Tuning a minibinder against an RNase H domain protein

The target is an RNase H type-1 domain-containing protein, and the sequence used here may be just one domain of it. The binding site is a mostly helical surface with a neighbouring loop, and the binder is a 72-residue miniprotein. All structures and binding effects described here are predicted by computation, not measured in a laboratory.

Target sequence: MKLTIQTDGGARGNPGPSGIGVVITDEKRTTIKEISEYIGKATNNQAEYIALIRGLEEAKKLGAFEVSIVMDSELIIKQLKGEYKVRDAKLAVLFVKAWNMLQSFSSYSVKHVLRAKNKRADELVNEAIDQKI

Starting binder: QLSEQQKADITLMKAFFDTIVKFPKEVGAPVTAKRFLELLKFVMLDLDKMKLYAENGGSEQFKAIYEEAKKQ

Structure prediction before any mutation:
């Protein structure tokens, strides 16, 4: 089973009140799961990684063998590909967790898209933050 | 004594190693020198910083990985 995981994370302030959005779709592009969660105070990049980790956890629960990761953060996609190095210690811990989870799938791909192509995940982030503040 | 940058490098190396050893299942194998060196490519760490940590508070497990990494 192959699932597509679209994620977004964001903070109001950097750091600030933060949320995550996750959209999981199957090969027919049917939405199987959406996640909208407030995660407390974080930086934008921390929230992006937390969203990715939460999406990977959910894909595992759903029994996926293969995952396609879609994010609008070029930085994080490049870090996952090894094209940019992670410099921050807190971010490095989140990176290692996400990277380890990715290795546990039979195969995976990562893809950067423009924000307009990740709109539903962005909406879920804003819903999570707006409901808390 | 250690500089502030060296202390920061030790802190990052320790956090990185401790995280990796918590999740050996997700890495698909026990932490090896080869696997650890591959992961270092993703962070601002290198073999010199492994030496620094090994000499300044590294666990016996980490020191064993460092000794093997030197052979790569």
């Amino acid at each position: 089973m192959k699932l597509t995981i679209q994620t977004d994370g964001g903070a109001r302030g950097n750091p600030g009140p933060s949320g995550i959005g996750v959209v999981i779709t199957d090969e027919k592009r049917t939405t199987i799961k959406e996640i909208s969660e407030y995660i407390g105070k974080a930086t934008n990049n921390q929230a992006e990684y937390i969203a990715l980790i939460r999406g990977l956890e959910e894909a595992k629960k759903l029994g996926a063998f293969e995952v396609s990761i879609v994010m609008d953060s070029e930085l994080i996609i490049k870090q996952l590909k090894g094209e940019y190095k992670v410099r921050d210690a807190k971010l490095a811990v989140l990176f290692v967790k996400a990277w380890n989870m990715l290795q546990s799938f039979s195969s995976y791909s990562v893809k950067h898209v423009l924000r307009a192509k990740n709109k539903r995940a962005d909406e879920l982030v804003n819903e999570a933050i707006d409901q808390k503040i | 004594q250690l500089s502030e940058q060296q202390k920061a490098d030790i802190t990052l190396m320790k956090a990185f190693f401790d995280t990796i050893v918590k999740f050996p299942k997700e890495v698909g194998a026990p932490v090896t020198a080869k696997r650890f060196l591959e992961l270092l490519k993703f962070v601002m760490l290198d073999l010199d910083k492994m030496k620094l940590y090994a000499e300044n508070g590294g666990s016996e497990q980490f020191k064993a990985i460092y000794e093997e990494a030197k052979k790569q």

In the starting model, the binder's first helix runs along target A89, V93, V96 and N100. From its second helix, L39 and F42 meet target W99, and F42 also touches target G82 and F95 and forms a backbone-to-backbone hydrogen bond with target V86. Binder M44, in the following loop, lies against target K85 and R87. Each mutant is made from the running best, initially this design, and compared with it.

What does A to L at position 29, in a binder loop, do?

Prediction: Computed binding is about the same. Alanine has no lasting contact with the target, while leucine reaches target Q103. The added contact brings no evident gain, and the mutation is not kept.

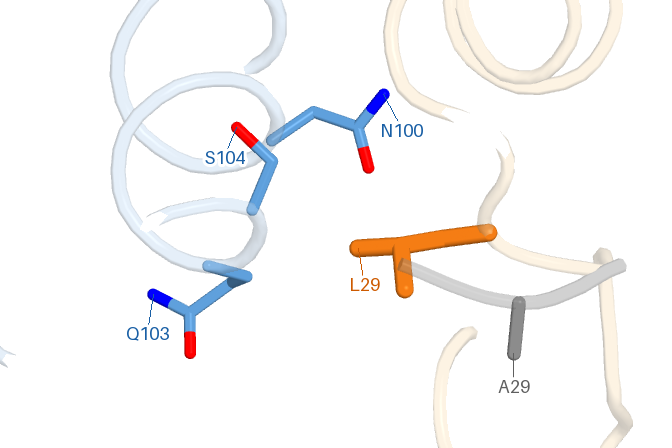
A to L at position 29 is shown near target N100, Q103 and S104, with the old side chain gray, the new one orange and target residues blue. Here and below, any dashes link polar atoms that lie close in one sampled model; the text counts only contacts that most of the models share.

How about V to L at position 27, in the binder's first helix?

Prediction: The mutation is predicted to be harmless, though no help. Valine rests against target N100 and leucine loses that contact, which suggests it matters little here. The starting design remains the running best.

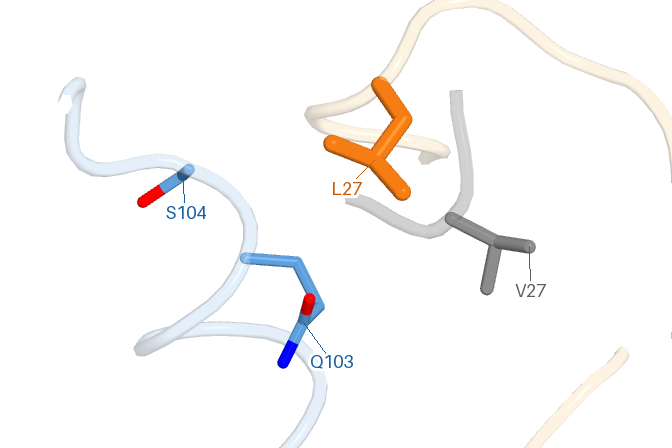
V to L at position 27 is shown with target Q103 and S104.

What happens with T to L at position 19, in the first helix, plus F to D at position 42, in the second?

Prediction: Predicted binding is weaker. Binder T19 originally touches target V93 and V96, and F42 sits against target F95 and W99, but the mutant cannot be placed reliably. A charged aspartate probably suits that aromatic patch poorly, although the mutations are not tested separately. Both are dropped.

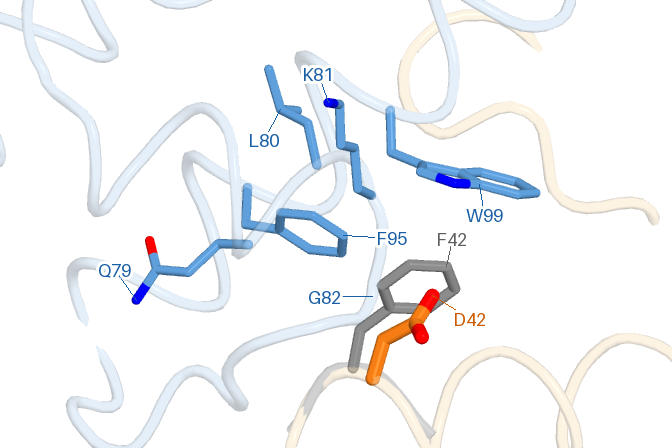
F to D at position 42 is overlaid on the earlier pose, near target G82, F95 and W99.

And F to A at position 16 with F to S at position 23, both in the first helix?

Prediction: The modelled interaction gets much stronger. Binder F16 lies against target V96, which alanine only grazes. At position 23, a ring leaning on target N100 gives way to a serine that hydrogen-bonds to it, a natural match for a polar amide. Binder R35 also gains contact with target W99, and binder L39 with target F95. Removing bulk may let the helices settle better, but neither mutation can take the credit alone. This mutant becomes the running best.

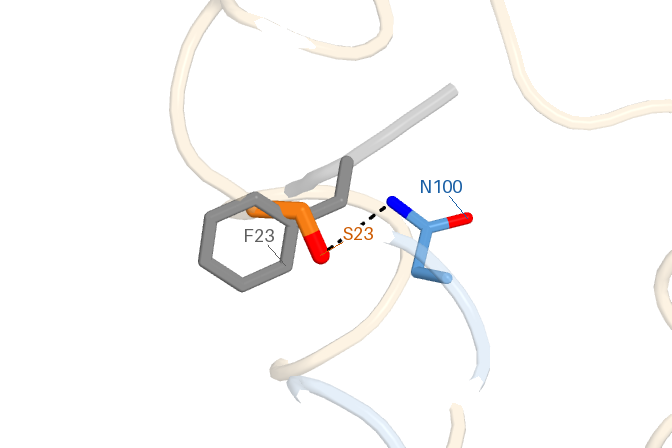
F to S at position 23 is shown with target N100.

On this background, what does A to L at position 29 do?

Prediction: Again, predicted binding hardly moves. Leucine reaches target Q103 as before, and binder I20 picks up target N100, apparently to little effect. Alanine stays.

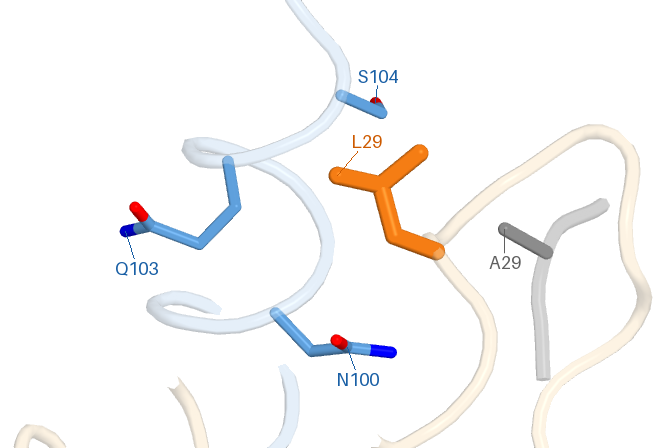
A to L at position 29 appears beside target N100, Q103 and S104.

What follows from K to Y at position 41, in the second helix?

Prediction: Computed binding goes down sharply. The lysine only brushes target K85, whereas tyrosine lies against it and hydrogen-bonds to it, and binder R35 gains target Q103. These contacts do not explain the loss. K41 is retained.

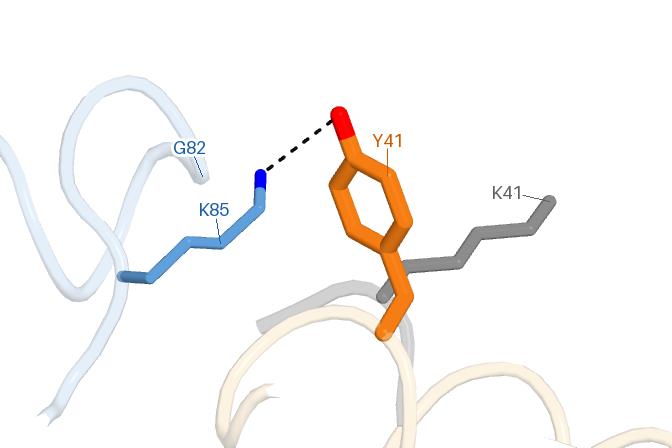
K to Y at position 41 is shown with target G82 and K85.

How does the binder fare with L to Y at position 39, in the second helix, and V to T at position 43, just beyond it?

Prediction: The pair is predicted to be very harmful. Binder L39 nestles among target F95, V96 and W99, while V43 skims target K85, V86 and F95. The mutant has no dependable pose. Tyrosine may be too large and polar for that hydrophobic spot, though threonine could share the blame. Neither is kept.

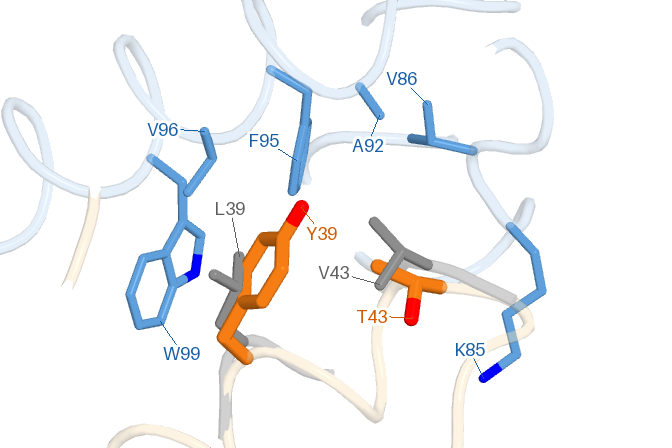
L to Y at position 39 and V to T at position 43 are shown with target K85, V86, F95, V96 and W99.

What about E to S at position 26, in the first helix, with F to Q at position 42?

Prediction: Predicted binding is much weaker. Serine gives up the glutamate's faint contact with target K60 and S104. Glutamine keeps target G82, F95 and the backbone bond to V86 but loses W99, and binder R35 loses a hydrogen bond to target N100. Both mutants lacking F42 fare poorly, suggesting that its ring matters, though each carries another mutation. The running best stands.

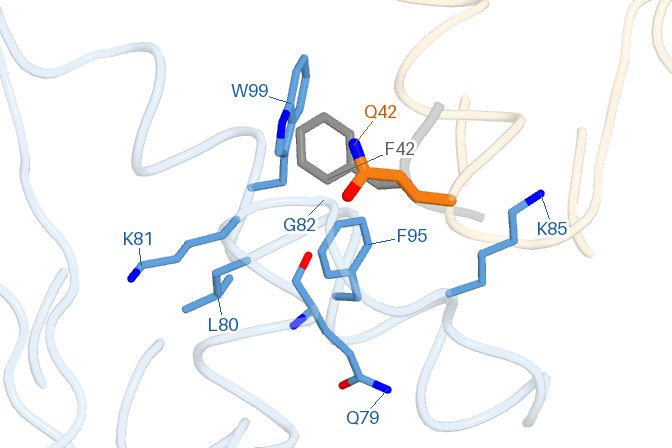
F to Q at position 42 is shown among target G82, K85, F95 and W99.

What if the only mutation is E to V at position 26?

Prediction: The modelled interaction gets weaker. Valine touches target M101 and makes a backbone hydrogen bond to target S104, so it looks more engaged than glutamate. Losing a negative charge near target K60 may be the cost, but the contacts leave this unsettled. E26 stays.

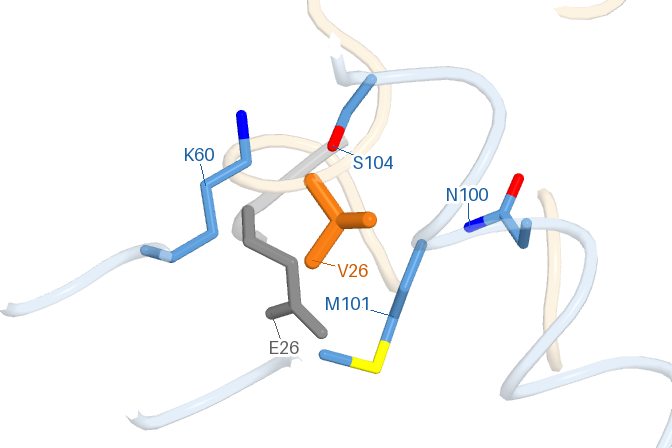
E to V at position 26 is shown with target K60, M101 and S104.

What comes of L to F at position 12, in the first helix, plus E to V at position 38, in the second?

Prediction: Computed binding goes far down. Leucine rests on target A89, while phenylalanine shifts to target A92, V93 and V96. Binder position 38 touches target W99 with either side chain. This pair alone cannot tell us which mutation is responsible, and both are discarded.

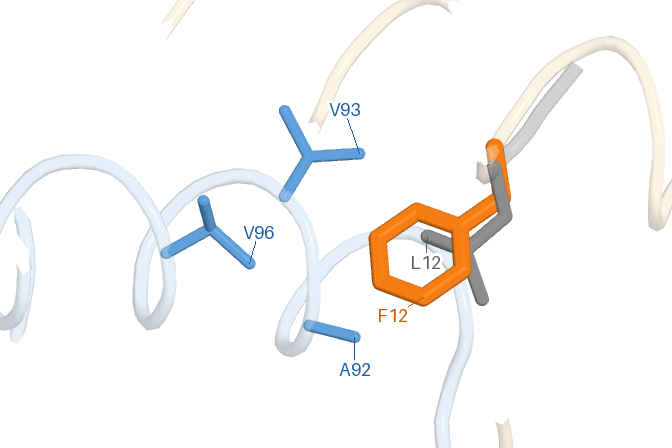
L to F at position 12 is shown with target A92, V93 and V96.

What, then, does L to F at position 12 do alone?

Prediction: It is predicted to be very harmful by itself. The ring again leaves target A89, this time for A92 and V93, so the loss needs no help from binder position 38. A rigid, bulky ring probably fits less well than leucine, which is retained.

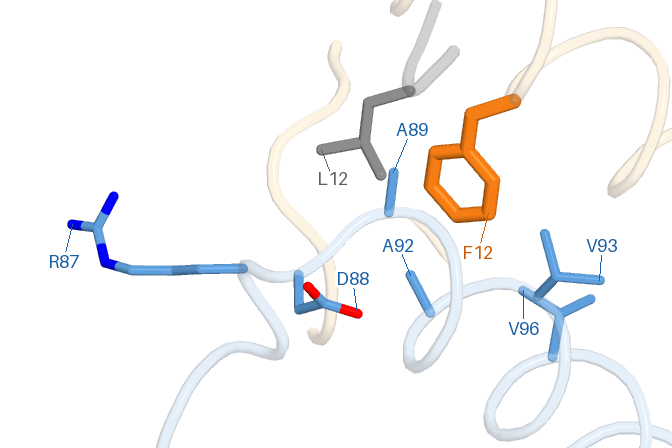
L to F at position 12 appears near target A89, A92 and V93.

And L to M at position 12 together with V to N at position 43?

Prediction: The modelled interaction gets much weaker. Methionine keeps target A89 and adds A92, and asparagine settles against target K85, which valine only skims. However, binder F42 loses its backbone bond to target V86, binder L39 loses target F95, and binder M44 trades target R87 for F95. That rearrangement plausibly explains the loss, without singling out either mutation. Neither goes forward.

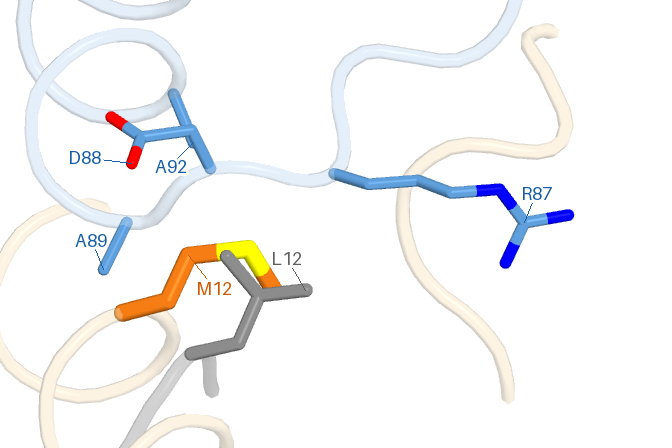
L to M at position 12 is shown with target R87, D88, A89 and A92.

What is the effect of I to F at position 20, in the first helix?

Prediction: Predicted binding is stronger. Isoleucine touches target V96, whereas phenylalanine reaches target W99 and its backbone hydrogen-bonds to target N100. The broad tryptophan ring is likely a good partner for another aromatic side chain. This is the new running best.

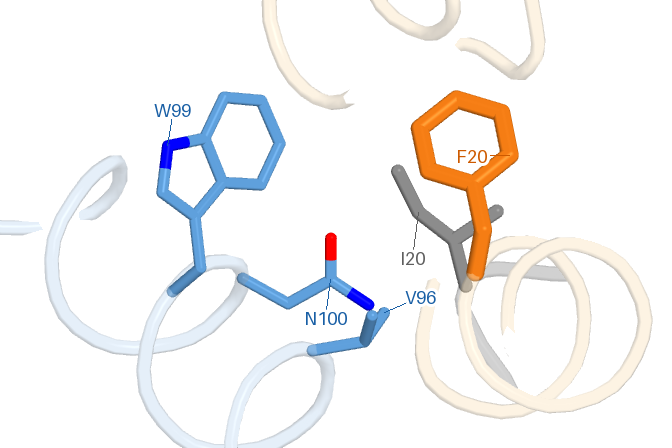
I to F at position 20 is shown with target V96, W99 and N100.

One helical turn along, what does P to S at position 24 do?

Prediction: Computed binding goes up. Proline makes no stable contact, while serine hydrogen-bonds to target N100. Removing proline may also ease the helix by restoring a backbone NH group. The mutation joins the running best.

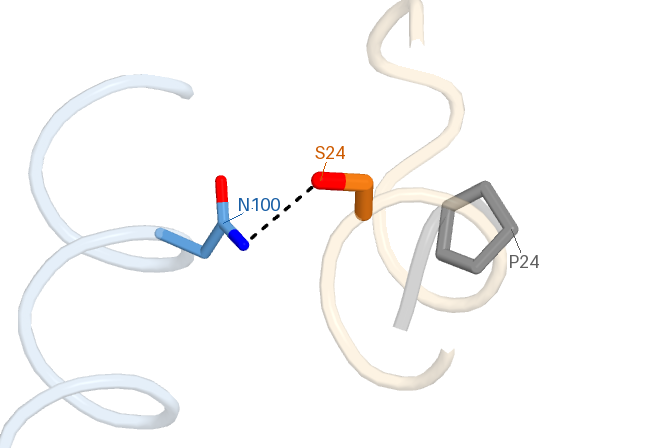
P to S at position 24 is shown with target N100.

How about S to H at position 24 with R to F at position 35, in the second helix?

Prediction: Together they are predicted to be harmful. Both original residues hydrogen-bond to target N100. Histidine merely rests against it, and phenylalanine just grazes target W99. Binder F20 also loses its bond to N100, and binder V27 its contact with target M101. The broken polar network is the likely cause, and the pair is dropped.

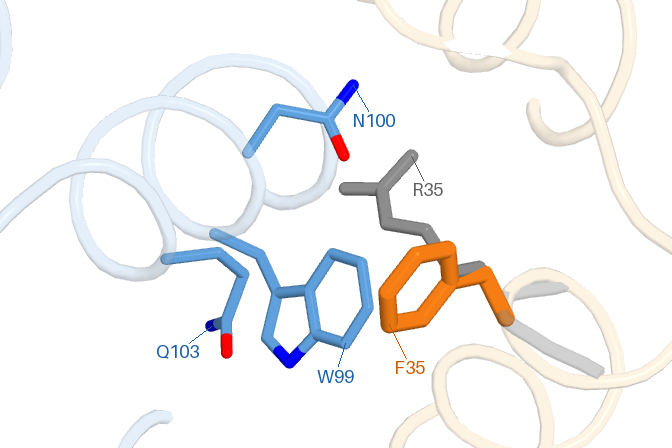
R to F at position 35 is shown with target W99, N100 and Q103.

What happens with L to Q at position 40, in the second helix?

Prediction: The modelled interaction is essentially unchanged. Leucine has no persistent target contact, while glutamine makes a backbone hydrogen bond to target K85. Binder A15, R35 and K41 gain target A89, W99 and G82 respectively, but binder L12 loses A89 and L39 loses F95. These shifts may cancel, and L40 stays.

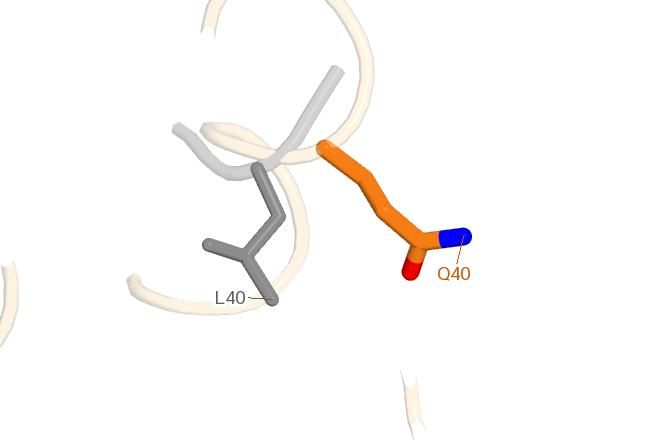
L to Q at position 40 is shown with no target residue near enough to draw.

What do T to I at position 11, in the first helix, and L to M at position 39 do?

Prediction: Computed binding holds about level. Position 11 only brushes target A89 either way. Methionine preserves leucine's contacts with target F95, V96 and W99, as a flexible hydrophobic chain might, and binder R35 gains target W99. The pair is not carried forward.

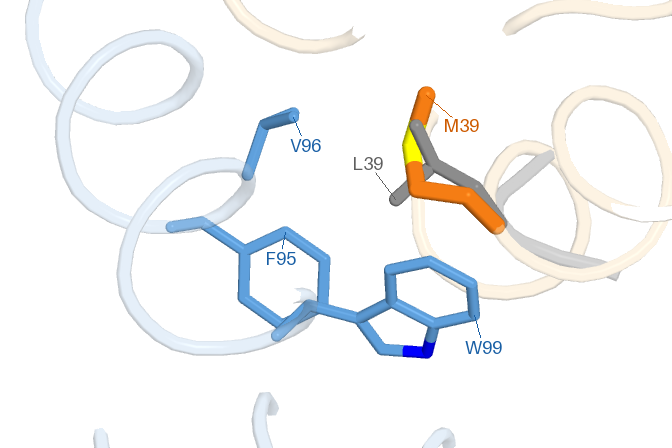
L to M at position 39 is shown with target F95, V96 and W99.

The best design overall carries F to A at position 16, I to F at position 20, F to S at position 23 and P to S at position 24. Its predicted binding is much stronger than that of the starting design, and its interface is modelled with confidence.

Final binder: QLSEQQKADITLMKAAFDTFVKSSKEVGAPVTAKRFLELLKFVMLDLDKMKLYAENGGSEQFKAIYEEAKKQ

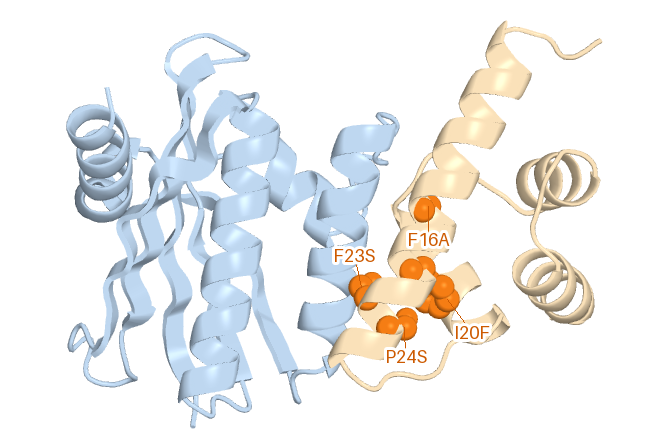
The final complex is shown with the target pale blue, the binder pale orange and the side chains that differ from the start as orange spheres.

So what does this target want? At the hydrophobic patch of target F95, V96 and W99, the predictions favor phenylalanine at binder positions 20 and 42 and leucine or methionine at 39. Around target N100 they favor hydrogen-bonding partners, supplied by binder S23, S24, R35 and the backbone of F20. A small residue at binder position 16 is favored in combination with S23. Along the target loop, the best model has the backbones of binder F42 and M44 bonded to target V86.

The predictions also favor keeping binder L12, E26 and K41, and avoiding phenylalanine at 12, valine at 26 and tyrosine at 41. Polar replacements at binder positions 39, 42 and 43 look risky, although that evidence comes only from paired mutations. Extra contacts at the rim of the site, such as with target Q103, are no guarantee of stronger predicted binding.